Side-chain replacements in a minibinder against an NlpC/P60 domain

The target was an NlpC/P60 domain-containing protein from the Bacillus cereus group, and the sequence used may represent a single domain of it.

Target sequence: MSYEGEKWINPNASEVSGVIELALKQLGKPYVFGASGPNSFDCSGFIYYVYKNNGYSISRNSVAGYWPMVIKINDPQPGDLVFLQNTYTPGPSHMGIYLGNGEFIHAGSEQTGVVRGDVFSSYNQKHFLGYGRFKK

The site consisted mainly of loops, with some strand and helix residues. It included the target's N-terminal stretch through W8, the regions around P76 and N101, and the segment from D118 to Y131. The binder was a helical miniprotein of 77 residues.

Starting binder sequence: DDNLTEAEVRAEARKVLDLFTRNRQLFVQFRADLEAAGLADLFAPGASLAEKLSKDPDFRRRYVVAFRRWKRRKAAQ

A model of the two together, with the target as the first chain:
Amino acid sequence: MSYEGEKWINPNASEVSGVIELALKQLGKPYVFGASGPNSFDCSGFIYYVYKNNGYSISRNSVAGYWPMVIKINDPQPGDLVFLQNTYTPGPSHMGIYLGNGEFIHAGSEQTGVVRGDVFSSYNQKHFLGYGRFKK
Amino acid sequence: DDNLTEAEVRAEARKVLDLFTRNRQLFVQFRADLEAAGLADLFAPGASLAEKLSKDPDFRRRYVVAFRRWKRRKAAQ
Repeated sequence: MSYEGEKWINPNASEVSGVIELALKQLGKPYVFGASGPNSFDCSGFIYYVYKNNGYSISRNSVAGYWPMVIKINDPQPGDLVFLQNTYTPGPSHMGIYLGNGEFIHAGSEQTGVVRGDVFSSYNQKHFLGYGRFKK
Repeated sequence: DDNLTEAEVRAEARKVLDLFTRNRQLFVQFRADLEAAGLADLFAPGASLAEKLSKDPDFRRRYVVAFRRWKRRKAAQ
């Protein structure tokens, strides 16, 4: 019995997109303000890097710039976006890539680099803004 | 009331995660009610909810039982 047979991470784990695959390869890479890969990222630069390299026609933007561009989603799928607000600045201020089961991956801070997060944590619930999806 | 097999507990835990993902307000109500009832340890910081439900059978069962009881109380109101 393999770990993949339980599918605890995501009920659709067998349908993981290229977005998820590329995002997970960045785990542990450092956070650097203004960076967009391949060696380091800030939070929106991480999203840009992953989506640009998966065939999306997007420009580099801030979190606040991306929020009005996304389709707002209530039932997120793996690969969709998680947005947080009122973190270091008022309004849309942080983002990551949803992995399923309430988990996401993001360039968190200079202290963490690229790591997983939990939508259900007290901090992320307090700062939750919404889920989004880029138009293809 | 809570005669669930381990497999049924795992399946119910997944359904609860899916529900709370789609209905964040329901999660907020569940958490508030359980914290007020002295079960705040179910929401302790550290490992993610998904990780705890995946790797800790005792936590998984406690969480699922707590949710099922809570849901029954809400339905009776």

All structures and effects on binding described here came from a prediction model and are presumably reasonable estimates, but none was measured. Each mutant was compared with the parent sequence, meaning the best design at that point.

1. F27I was predicted to weaken binding. In helix 2 of the binder, both phenylalanine and isoleucine lay against target F120 and Q125. Since the partners were the same, the difference probably lay in fit, with a flat ring covering this surface better than a shorter, branched side chain.

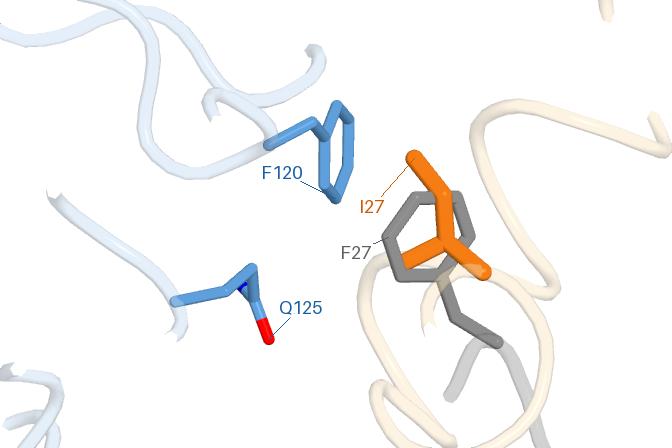
F27I beside target F120 and Q125, with the old side chain in gray, the new one in orange and target residues in blue. Only one of the repeated predictions is pictured each time, with dashes for its possible hydrogen bonds; the description keeps to bonds found in a majority of the models.

2. T21I came out far ahead in the prediction and became the parent sequence. Threonine in helix 1 had touched only target P76, whereas isoleucine also reached N101, G102 and F120. Binder R14 gained a hydrogen bond to target N101 as well. Exchanging a hydroxyl for a larger hydrocarbon group apparently filled a partly empty, nonpolar space.

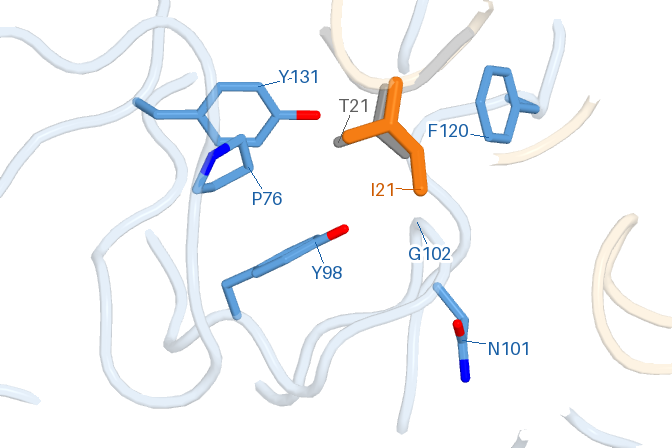
T21I among target P76, Y98, N101, G102, F120 and Y131.

3. With A13W, predicted binding was essentially unchanged, and alanine was kept. This helix 1 position had grazed target W8, and tryptophan merely grazed N101 instead. Binder I21 gained target V119 and Y131 but lost N101, while the bond from binder R14 to N101 and the packing of binder S48 against target E103 disappeared. These shifts may have offset one another.

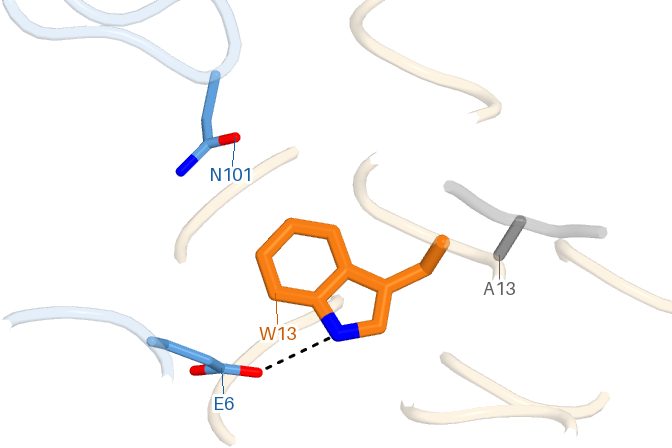
A13W with target E6 and N101.

4. R31K made little difference to predicted affinity and was not adopted. Arginine in helix 2 had rested against target S122 and formed a hydrogen bond with it, while lysine, also positively charged, only brushed it. That bond therefore seemed to contribute little.

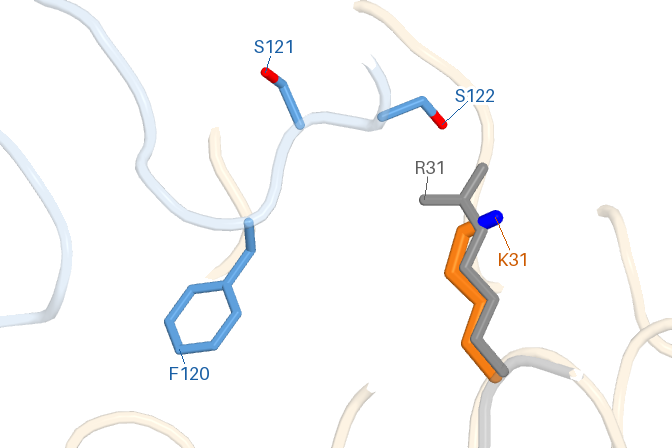
R31K near target F120, S121 and S122.

5. R24I was expected to enhance affinity and joined T21I in the parent sequence. Arginine in helix 2 had been hydrogen-bonded to target Q125 and had touched F128. Isoleucine gave up Q125 and settled against V119, F120 and F128. Binder V28 now met Q125, and the backbone of binder I21 formed a hydrogen bond with target Y131. A compact hydrophobic residue seemed to suit this nonpolar patch better than a long, charged one.

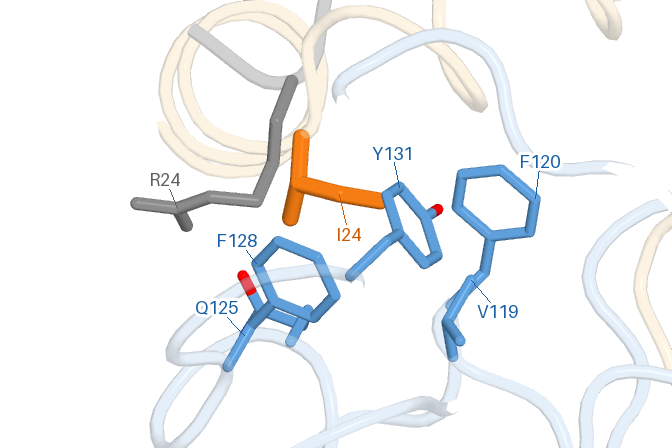
R24I with target V119, F120, Q125, F128 and Y131.

6. Predicted affinity decreased sharply with L49E. Like leucine, glutamate at this helix 4 position touched target F120 and made a backbone hydrogen bond to D118. It also placed a negative charge beside an aromatic ring and near an aspartate, which was probably costly. Binder R31 lost a hydrogen bond that it made in the parent to the backbone of target F120, although binder S54 gained contact with target I9.

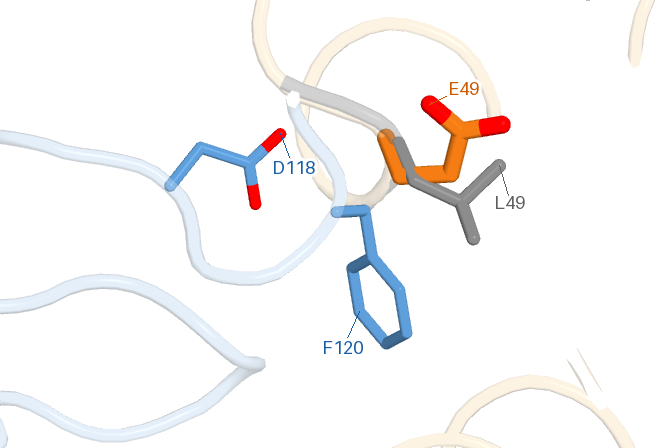
L49E beside target D118 and F120.

7. L17P was predicted to weaken binding severely. Leucine had bridged target W8, N101 and F120 from helix 1, but the mutant could not be placed reliably on the target. Proline lacks the amide hydrogen needed for helical bonding, so it may have distorted the helix in addition to removing the leucine's nonpolar surface.

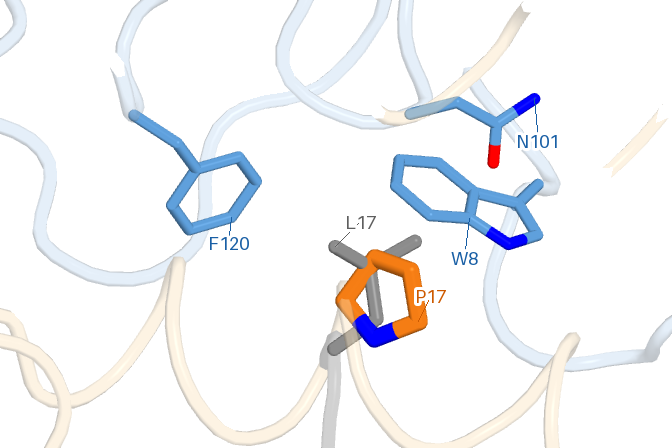
L17P with target W8, N101 and F120.

8. V28H came out behind in the prediction. Valine in helix 2 had leaned on target Q125, and histidine kept that contact while adding a hydrogen bond. However, binder I24 lost target V119 and F120. The larger ring may have shifted the helix, trading hydrophobic packing for a less useful polar bond.

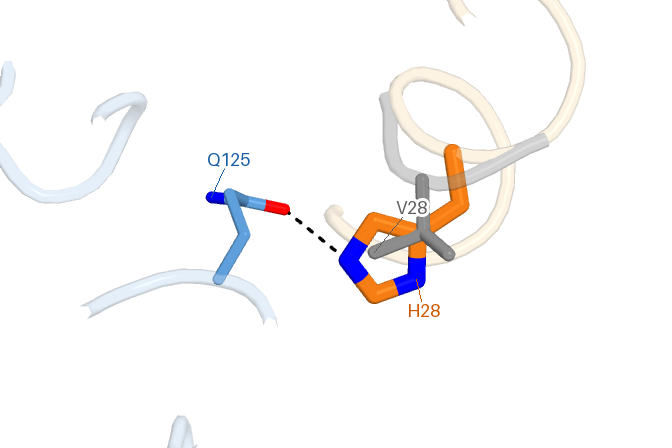
V28H next to target Q125.

9. F20Y was expected to reduce affinity greatly. Phenylalanine in helix 1 had sat against target F120, and with tyrosine the model found no dependable arrangement of the complex. The residues differ only by a hydroxyl, which plausibly lacked room or a bonding partner, although no contacts were available to confirm this.

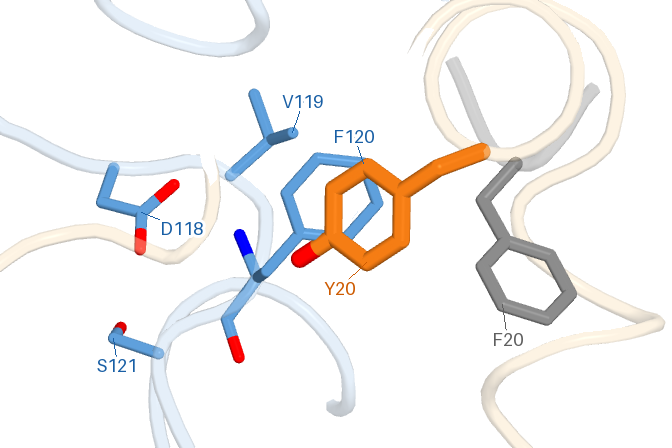
F20Y laid onto the earlier design's pose, with target D118, V119, F120 and S121.

10. F27Y left predicted binding about the same, so phenylalanine remained. Tyrosine preserved the contacts with target F120 and Q125 and added a hydrogen bond to the F120 backbone. Binder R14 also reached target K7 and bonded to its backbone. Together with F27I, this suggested that the aromatic ring mattered here, while a hydroxyl was tolerated without clear benefit.

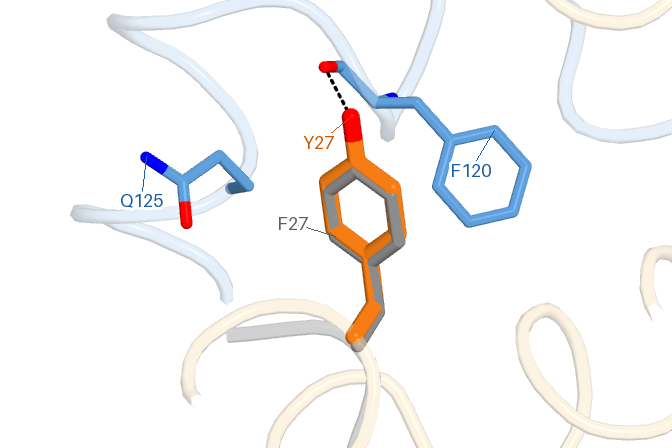
F27Y beside target F120 and Q125.

11. Predicted binding was reduced by L53F. Leucine in helix 4 had rested against target W8, but phenylalanine made no persistent contact with the target. The bond from binder R31 to the target F120 backbone was also lost. The bulkier, more rigid ring may not have fitted the space that leucine occupied.

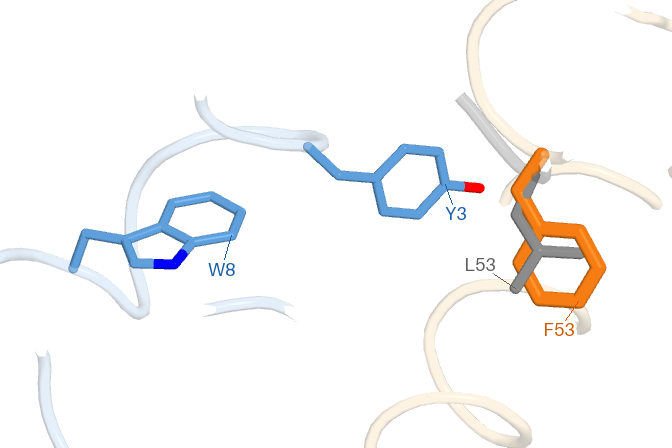
L53F with target Y3 and W8.

12. A50H fell far behind the parent sequence in the prediction. Alanine in helix 4 had touched target M1 and N101, whereas histidine touched W8 and N101. Nearby binder S48 lost its packing against target E103 and D118, and binder R31 switched its hydrogen bond from the target F120 backbone to S122. The ring probably crowded a close approach that a methyl group had allowed.

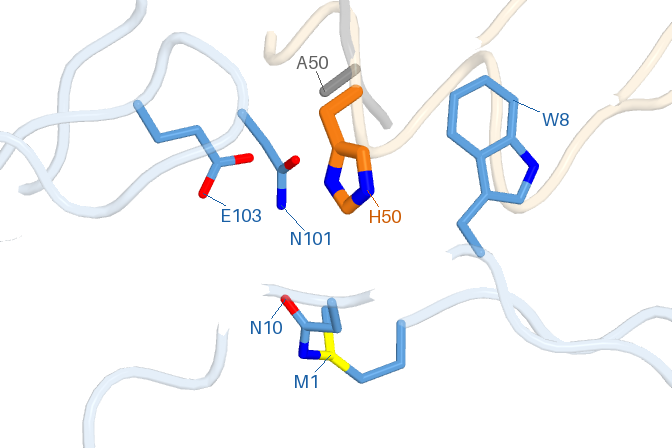
A50H among target M1, W8, N10, N101 and E103.

13. K55L had no clear effect on predicted affinity and was not retained. Lysine in helix 4 had made no lasting target contact. Leucine reached target E6, and binder R10 gained contact with target W8. A hydrocarbon side chain has little to offer a charged glutamate, which may explain the lack of benefit.

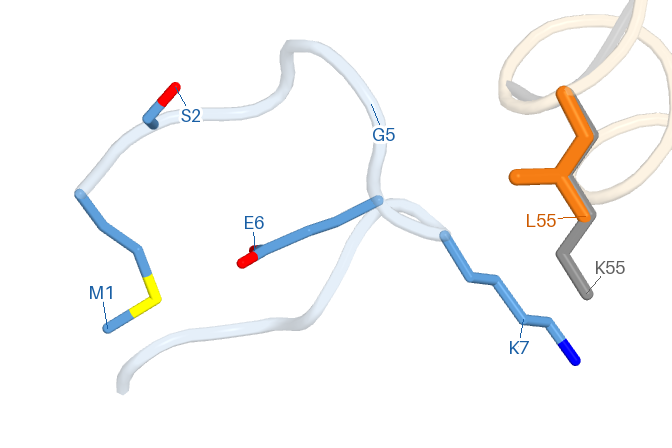
K55L near target M1, S2, G5, E6 and K7.

14. A13G was predicted to weaken binding. Both alanine and glycine only skimmed target W8, so the contacts did not explain the result. Since tryptophan had been tolerated here, a likely cause was that glycine's flexibility destabilized helix 1.

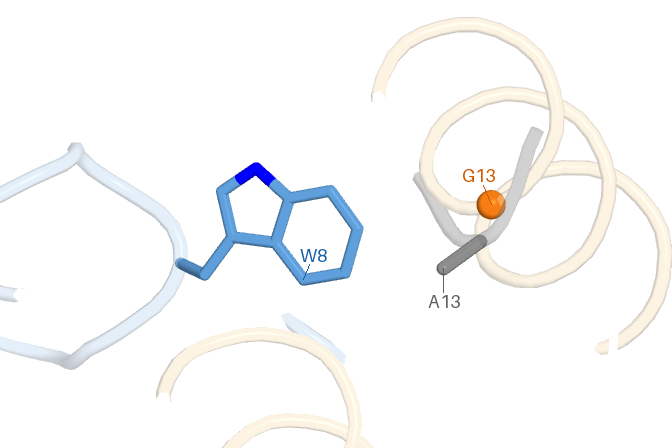
A13G beside target W8.

15. Predicted binding was about unchanged with R10K, and arginine stayed. In helix 1, arginine had formed a salt bridge with target E4 and had both touched and hydrogen-bonded to Y3. Lysine held none of these interactions, suggesting that they added little, perhaps because water competes well for polar groups near a chain terminus.

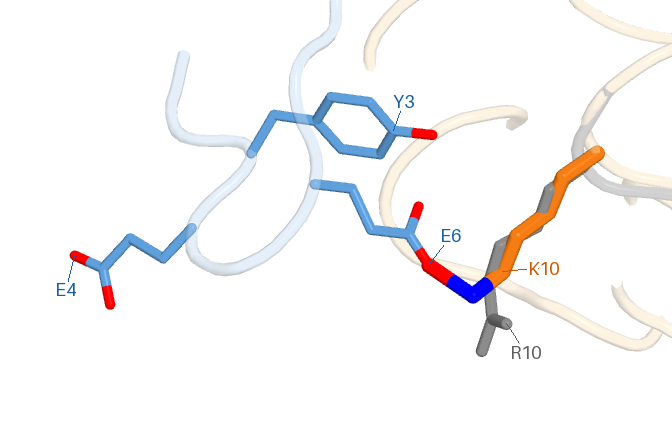
R10K with target Y3, E4 and E6.

16. Predicted affinity decreased with L49V. Valine retained the backbone hydrogen bond to target D118 and the contact with F120, but it is shorter than leucine and less suited to a helix. With the larger loss for L49E, this suggested that the position needed both nonpolar character and leucine's reach.

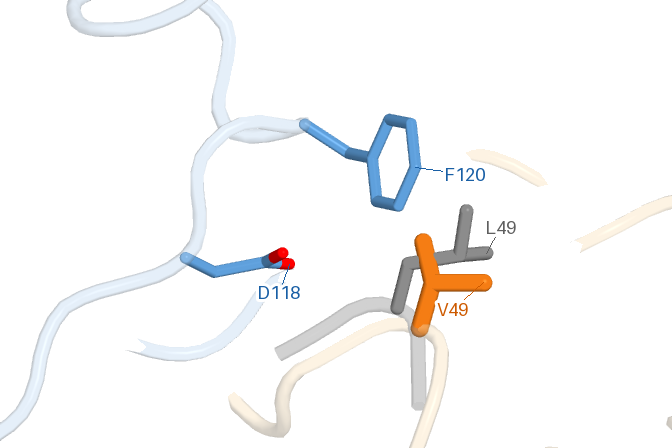
L49V beside target D118 and F120.

The best design overall carried T21I/R24I. It came out far ahead of the starting design in the prediction, and its interface was modelled with confidence.

Final binder sequence: DDNLTEAEVRAEARKVLDLFIRNIQLFVQFRADLEAAGLADLFAPGASLAEKLSKDPDFRRRYVVAFRRWKRRKAAQ

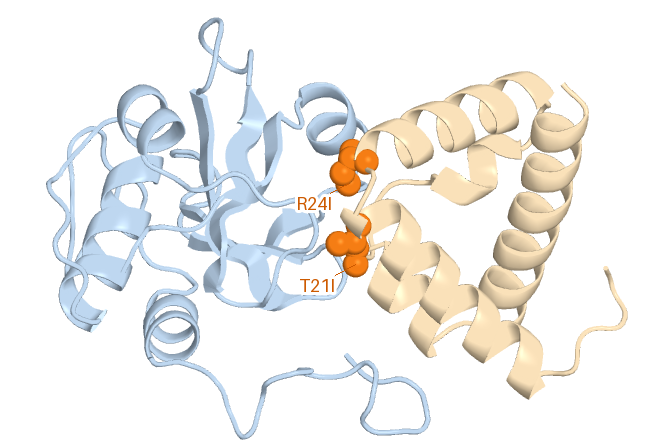
The final complex, with the target in pale blue, the binder in pale orange and the side chains of T21I/R24I as orange spheres.

For this target, the predictions favored a close hydrophobic fit around F120, which was contacted by binder L17, F20, I21, I24, F27 and L49. They favored isoleucine at binder position 21, toward target P76 and G102, and at position 24, toward target V119 and F128. Elsewhere on the binder, they preferred phenylalanine at 20, an aromatic ring at 27, leucine at 17, 49 and 53, and the small residues valine at 28 and alanine at 50. The polar side-chain bonds of binder R10 and R31 appeared dispensable, and an added hydrogen bond did not by itself improve predicted binding. The changes to avoid, according to the predictions, were proline at binder position 17, glycine at 13, a hydroxyl on the ring at 20, a negative charge or shorter side chain at 49, and bulky rings at 28, 50 and 53.